Designing a nanobody against a DUF5615 domain-containing protein

Target, a DUF5615 domain-containing protein from Acidobacteriota: MRVFLDACIDPRVSEAFSDHEVRTAVELGWQRLKDNALVALLQDQFDVLVTADQGFEHQQNLKTLRFGLLILHVQRNKVEFYRPLFGQMQAAVAQVKPGEVIHIYGTSGAPGIMRRA

Starting nanobody (VHH): QVQLQESGGGLVQAGGSLRLSCAASGTTLSRNTNGWYRQAPGKEREFVATILSSGDIYYADSVKGRFTISRDNAKNTVYLQMNSLKPEDTAVYYCAVLDSRRPGYMYWGQGTQVTVSS

This is the structural model for those sequences.
Amino acid sequence: MRVFLDACIDPRVSEAFSDHEVRTAVELGWQRLKDNALVALLQDQFDVLVTADQGFEHQQNLKTLRFGLLILHVQRNKVEFYRPLFGQMQAAVAQVKPGEVIHIYGTSGAPGIMRRA
Amino acid sequence: QVQLQESGGGLVQAGGSLRLSCAASGTTLSRNTNGWYRQAPGKEREFVATILSSGDIYYADSVKGRFTISRDNAKNTVYLQMNSLKPEDTAVYYCAVLDSRRPGYMYWGQGTQVTVSS
Repeated sequence: MRVFLDACIDPRVSEAFSDHEVRTAVELGWQRLKDNALVALLQDQFDVLVTADQGFEHQQNLKTLRFGLLILHVQRNKVEFYRPLFGQMQAAVAQVKPGEVIHIYGTSGAPGIMRRA
Repeated sequence: QVQLQESGGGLVQAGGSLRLSCAASGTTLSRNTNGWYRQAPGKEREFVATILSSGDIYYADSVKGRFTISRDNAKNTVYLQMNSLKPEDTAVYYCAVLDSRRPGYMYWGQGTQVTVSS
């Protein structure tokens, strides 16, 4: 899978996807793109967008997306809050389909909750 | 095999203009996404402008209305016309291509320096 990590995600989260091709927004110079430009650039290049921006799901016509969307919900944007969720993130990336959204919710000291939209 | 060669950088006074060129080989620009990026010392590389294979064009807000991206398909060359230049436009400017044969991989040029003096 070709995985894109949005700028709002700690780039060390790429460690969860070692079996995939991972790019970060900063690596590509896309950290300040508006959502319409970012979506246009992602459509031909990536299979999954990983973000913490919950608004993304509601601002886009999901039916037109050629990539899957993984939305992470954690207390702080620090890798230690993501690491308990790495197993769920790996499972979500492997199964999310174009136009689908999977939410992963972090909880203090416990594995997170995964919810399909 | 993909090679990108930028030219047209230099020193210019504020309010002036420059035109950057990027000649490509090993890829067909009209069939791929191409664009311009820039990096000032001590800063992250940032998006400036892109033209998609569809012909759709996007600009960073900081350059919108001042910079124009264009492509000459016969010459396999992408351009950046930079007008009303400001000191904050000072950076190394990079041409880049996303080639559909290697999705998610950005090919970069070597960069050309643009310096805007006040």

The site comprised a helix-loop-helix stretch of the target, from V26 to L41, together with nearby R2, R23 and Q45. The binder's framework met the connecting loop, its CDR2 lay against target A37, A40 and L41, and its CDR3 reached target R2, R23, L28, W30 and Q45. All structures and binding outcomes here were predicted by computation, not measured.

Residues are numbered sequentially along each chain, not by an antibody scheme. Every substitution was in the binder, and each round started from the baseline, the best design up to that point.

Round 1. L52Y and Y58N changed CDR2, where L52 rested against target A40 and Y58 against target A37 and A40. This binder was predicted to be a much weaker hit than the baseline. It could not be placed reliably on the target, so its contacts were unknown. Alanines offer a shallow nonpolar surface, which a tyrosine at 52 may have crowded and a small, polar asparagine at 58 may have left uncovered.

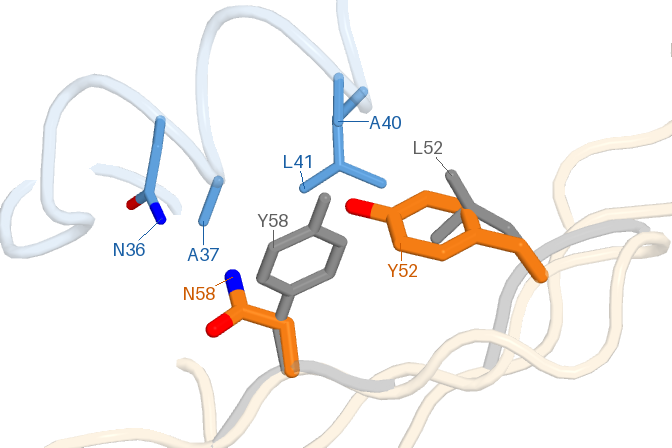
L52Y and Y58N overlaid on the baseline pose, with old side chains gray, new ones orange, and target N36, A37, A40 and L41 blue. Each close-up shows one of several predicted models, with close polar atoms joined by dashes; only those that persist from model to model count as bonds in the text.

Round 2. T50S and Y105Q replaced a threonine lying against target L41 and a tyrosine grazing target R23. Relative to the baseline, the computed affinity was greatly lowered. No dependable pose emerged. Serine lacks the methyl group that threonine could offer the leucine, though either substitution might have been responsible.

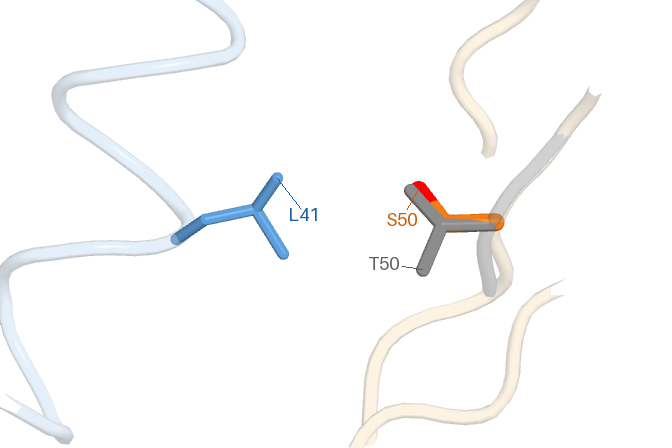
T50S overlaid on the baseline pose beside target L41.

Round 3. P103G and G104D altered CDR3, where P103 leaned on target R2 and G104 made backbone hydrogen bonds with target R23 and Q45. With these applied, modelled binding was sharply reduced. The complex had no well-defined arrangement. Proline restricts a backbone while glycine permits unusual angles, so replacing both may have reshaped the loop.

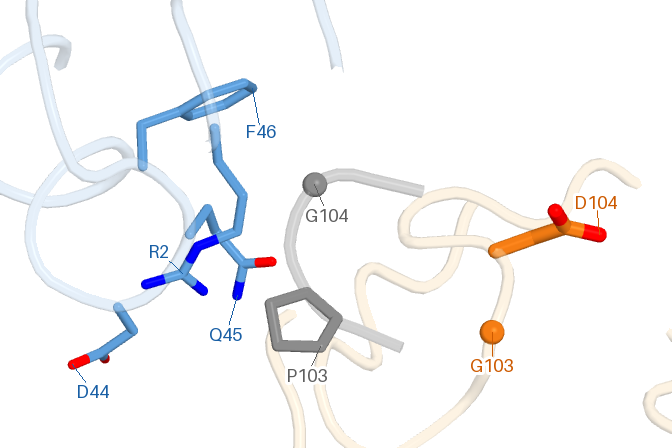
G104D and P103G overlaid on the baseline pose near target R2, D44, Q45 and F46.

Round 4. L52M, Y58W, L98E and P103F came together. The CDR2 pair had covered target A37 and A40, L98 had touched target W30 and Q45, and P103 had met target R2. Versus the baseline, this variant was predicted to be by far the weaker binder. Its placement was uncertain. Burying a glutamate's charge beside the target's tryptophan was one plausible cost.

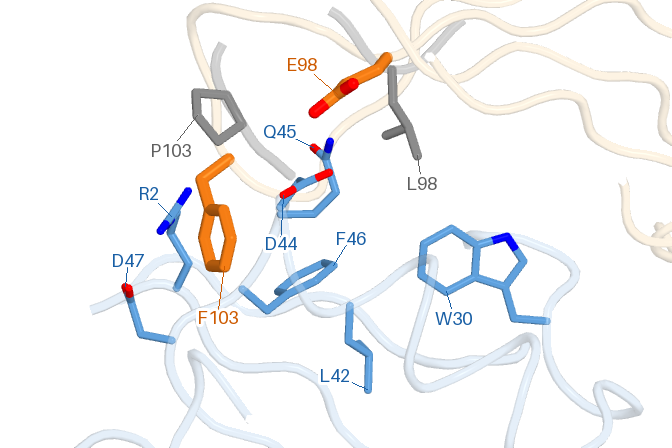
P103F and L98E overlaid on the baseline pose near target R2, W30 and Q45.

Round 5. D56E changed a residue with no lasting target contact, and M106Q one nestled against target L28 and W30. This binder was a stronger predicted hit and became the baseline, carrying both substitutions forward. E56 still had no steady partner. Q106 lost the contact with target W30 but stayed against target L28 and hydrogen-bonded to its backbone. Glutamine offers roughly methionine's reach with a polar tip, which could explain the gain, although neither substitution was tested alone.

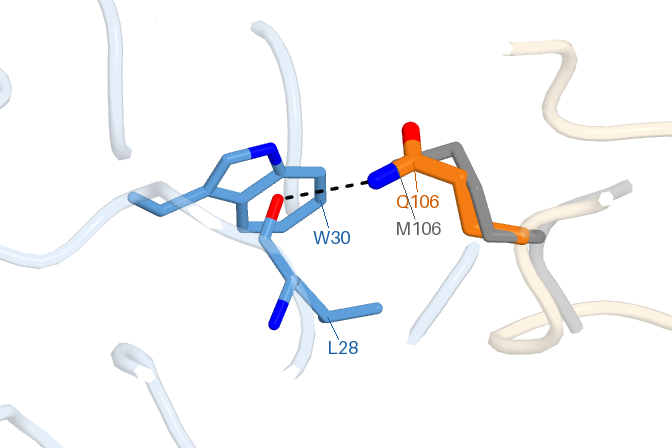
M106Q beside target L28 and W30.

Round 6. R31I and R101L removed arginines from CDR1 and CDR3, neither in regular contact with the target. The predicted affinity fell far below the baseline's. The new hydrophobic side chains found no stable partners either, so the contacts did not explain the loss.

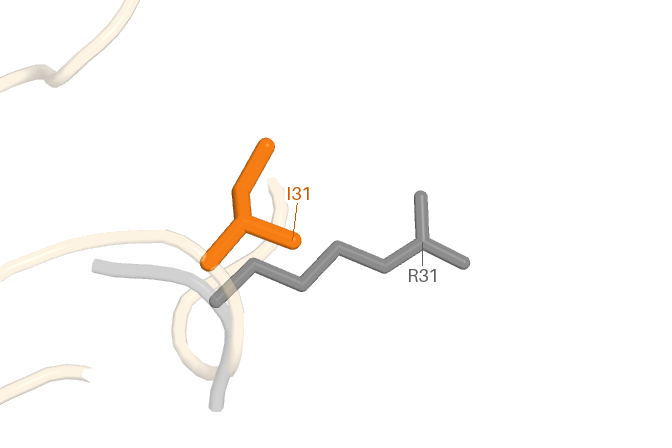
R31I, with no target residue close enough to draw.

Round 7. L52I, Y58H, L98A and G104A spanned two loops. The old CDR2 residues had covered target N36, A37 and A40, and the CDR3 pair had engaged target R23, W30 and Q45. With these changes, binding was expected to be greatly reduced. No trustworthy pose was found. Alanine may have left a gap at 98 or strained the backbone at 104.

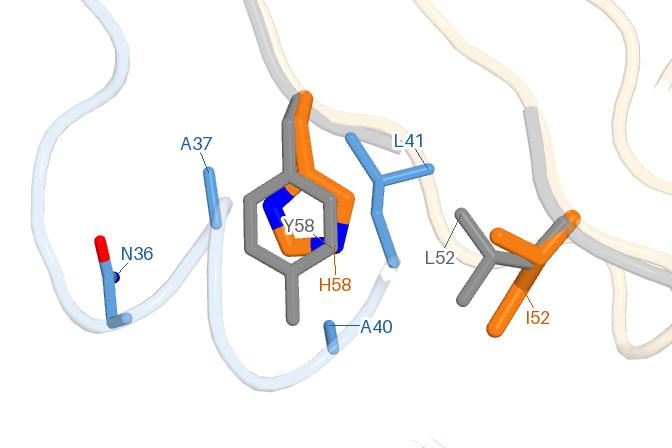
Y58H and L52I overlaid on the baseline pose near target N36, A37, A40 and L41.

Round 8. L52I, P103G, Y105F and Q106N replaced residues that met, respectively, target A40, target R2 and Q45, target R23 (lightly) and target L28. Against the baseline, this variant was modelled as much the weaker binder. Its contacts could not be assigned. Asparagine, one carbon shorter than glutamine, might not have reached the target backbone, but that was only one possible cause.

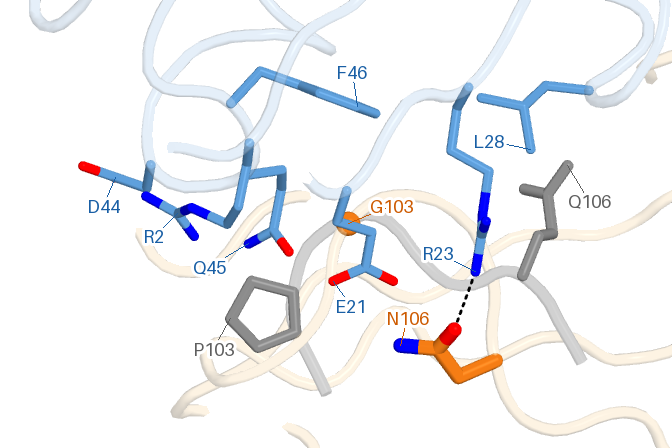
P103G and Q106N near target R2, R23, L28 and Q45.

Round 9. P103A and G104Y changed the CDR3 segment that met target R2, R23 and Q45. The resulting binder was computed to be a far weaker hit than the baseline. It lacked a convincing pose. Where a glycine backbone approached the target so closely, there was perhaps little room for an aromatic ring.

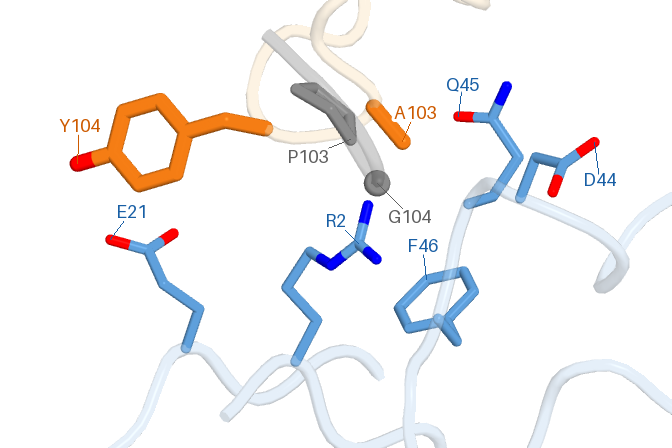
G104Y and P103A overlaid on the baseline pose near target R2, E21 and Q45.

Round 10. Y58T and G104Y replaced the ring lying over target N36, A37 and A40 and the glycine bonded to target R23 and Q45. Relative to the baseline, the expected affinity was steeply lowered. The binding geometry was unresolved. Lost coverage of the helix, a distorted CDR3, or both could have contributed.

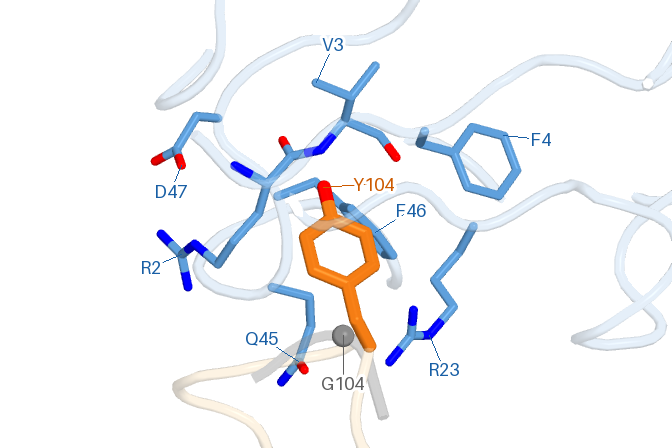
G104Y overlaid on the baseline pose near target R2, R23, Q45 and F46.

Round 11. R31I, at a position without a steady partner, accompanied Y58D, at the contact with target N36, A37 and A40. With both applied, predicted binding was much reduced. No reliable complex was obtained. A short, charged aspartate was probably a poor match for the target's alanine methyl groups, though R31I could also have mattered.

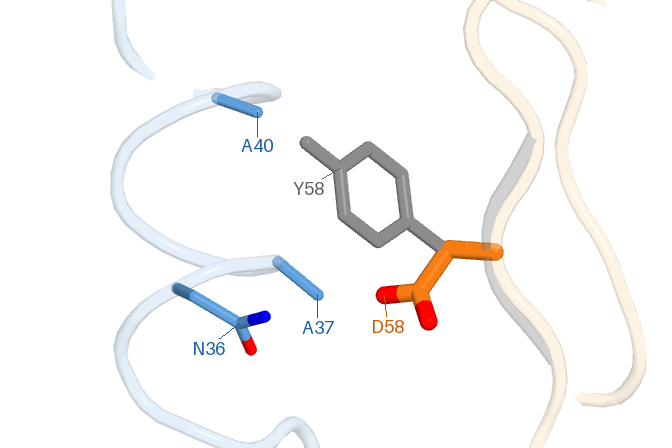
Y58D overlaid on the baseline pose beside target N36, A37 and A40.

Round 12. L98M, P103N, G104D and Q106M rewrote the CDR3 residues that engaged target R2, R23, L28, W30 and Q45. Versus the baseline, this variant was expected to bind far more weakly. Its pose was uncertain, possibly because the loop had changed shape. Amid the other substitutions, the return to methionine was no clean test of position 106.

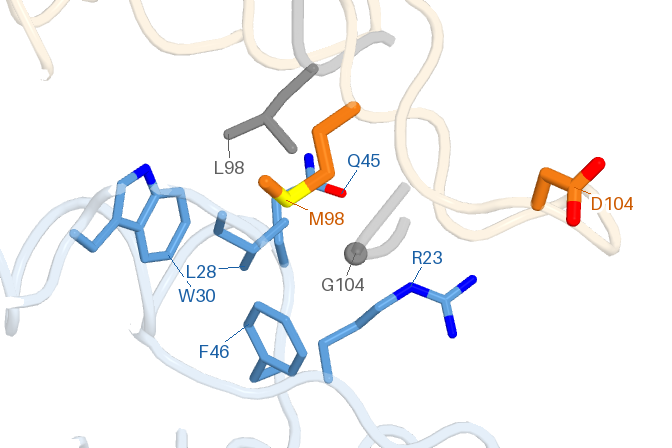
L98M and G104D near target R23, L28, W30 and Q45.

Round 13. T50M, L52W, L98I and Y105D were combined. T50 and Y105 had only brushed target L41 and R23, respectively, while L52 sat against target A40 and L98 against target W30 and Q45. This binder was a much weaker predicted hit than the baseline. It had no clear position on the target. The larger side chains at 50 and 52 may have pushed CDR2 off the helix.

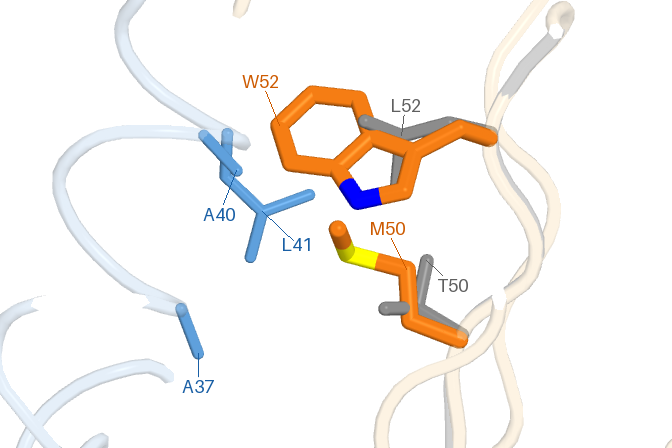
L52W and T50M overlaid on the baseline pose near target A37, A40 and L41.

Round 14. Y58F removed the hydroxyl from the ring over target N36, A37 and A40, and R101E reversed the charge of a residue with no persistent contact. The computed affinity was lowered relative to the baseline. F58 kept the same neighbors and E101 gained none, so the contacts left the decline unexplained. They did suggest that the ring could cover this patch without its hydroxyl.

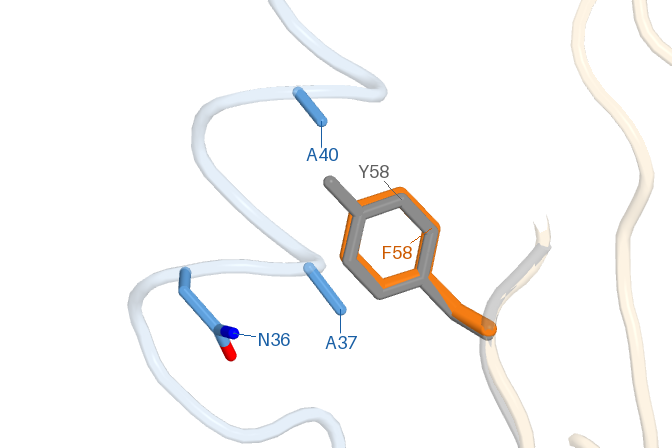
Y58F beside target N36, A37 and A40.

Round 15. L52D and G104V replaced the leucine on target A40 and the glycine bonded to target R23 and Q45. With these in place, modelled binding was severely reduced. The new contacts could not be determined. Aspartate would bring charge to a nonpolar contact, and branched valine tolerates few backbone shapes, so either could have been costly.

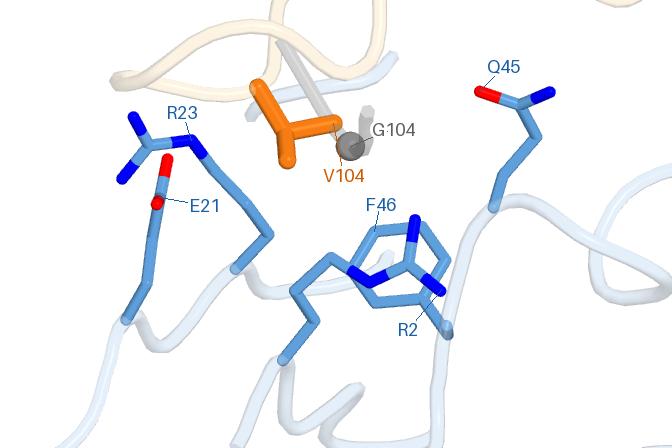
G104V near target R2, R23, Q45 and F46.

Round 16. T33Q lengthened a CDR1 residue that skimmed target L41, and Y58L replaced the ring on target N36, A37 and A40. Compared with the baseline, this variant was predicted to be much the weaker binder. No pose could be trusted. Hydrophobicity without a flat ring may have been insufficient at 58, or the glutamine may have crowded target L41.

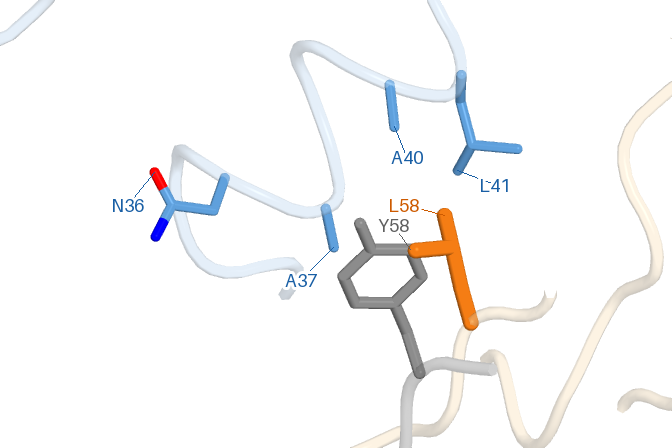
Y58L beside target N36, A37, A40 and L41.

Round 17. Y58I, L98Y, P103S and Q106V altered that same helix contact along with CDR3 contacts to target R2, L28, W30 and Q45. This binder was modelled as a far weaker hit than the baseline. Its placement remained doubtful. Valine cannot make glutamine's side-chain hydrogen bond, one of several possible reasons.

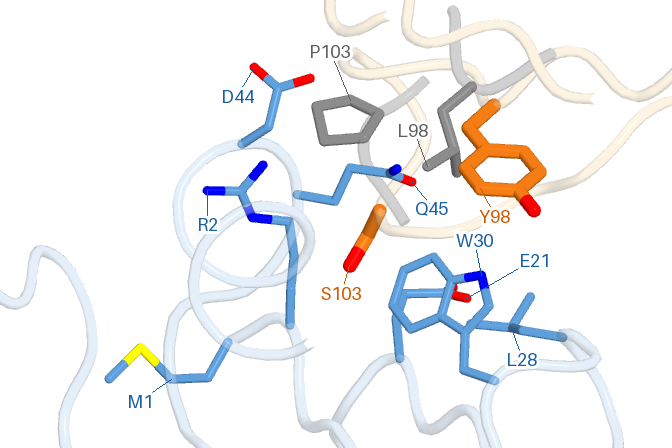
P103S and L98Y near target R2, L28, W30 and Q45.

Round 18. R31I, N34P and R101L replaced residues without steady target contacts, and Y105T replaced one that grazed target R23. The predicted affinity was raised relative to the baseline, and all four substitutions were kept. I31, P34 and L101 had no lasting partners, T105 lightly touched target Q45, and the binder's unchanged D99 gained a backbone hydrogen bond with target Q45. Since R31I and R101L had fared poorly in round 6, N34P, Y105T or both evidently made the difference, perhaps by adjusting how CDR3 sat.

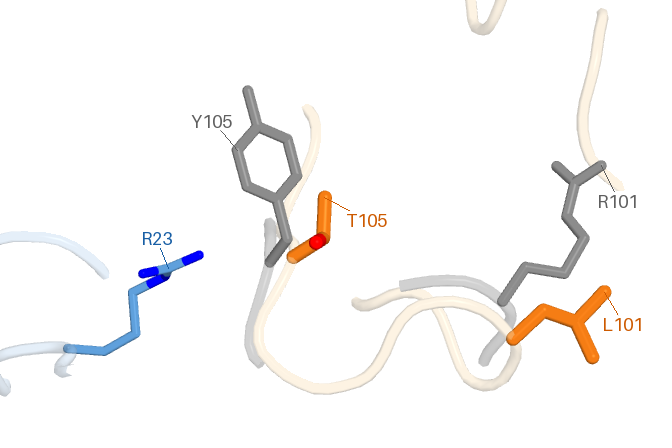
Y105T and R101L shown with target R23.

The round 18 design was the best overall, and was predicted to bind far better than the starting nanobody. It carried D56E and M106Q from round 5, plus R31I, N34P, R101L and Y105T.

Final nanobody: QVQLQESGGGLVQAGGSLRLSCAASGTTLSINTPGWYRQAPGKEREFVATILSSGEIYYADSVKGRFTISRDNAKNTVYLQMNSLKPEDTAVYYCAVLDSLRPGTQYWGQGTQVTVSS

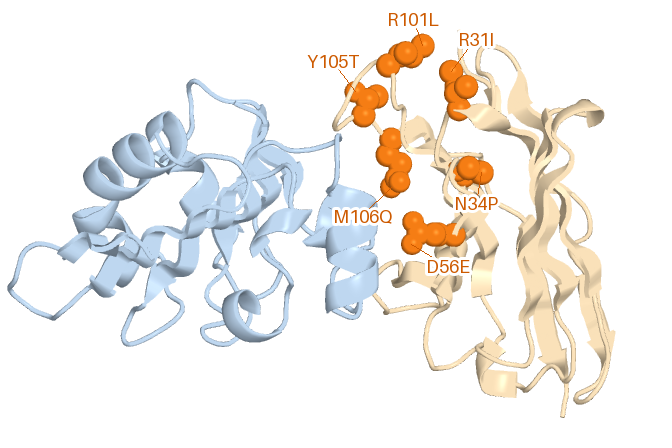
The whole final complex, with the target pale blue, the binder pale orange, and side chains that differ from the start as orange spheres.

The predictions favored a binder that held this target with its framework, CDR2 and CDR3 together. In the confidently modelled final interface, framework aromatics supplied packing: Y37 against target G29 and W30, F47 against target L33, and W108 against target L28. Binder Y37, R45 and F47 added hydrogen bonds, while acidic E46 and D61 formed salt bridges with target R32 and K34, respectively. These positions were never varied, so their importance was inferred from contacts alone.

In CDR2, the favored side chains were leucine at 52 and an aromatic ring, tyrosine in the best design, at 58, covering the target's helix alanines. In CDR3 they were leucine at 98 against target W30, proline and glycine at 103 and 104 beside target R2, R23 and Q45, and glutamine at 106 reaching the backbone of target L28.

Every variant that replaced binder L52, L98, P103 or G104 was predicted to be far worse, although none was changed alone. The predictions therefore argued against putting charge or extra bulk on the nonpolar contacts, removing the ring at 58, or adding a side chain at 104. They favored keeping that core intact and gaining hydrogen bonds around it.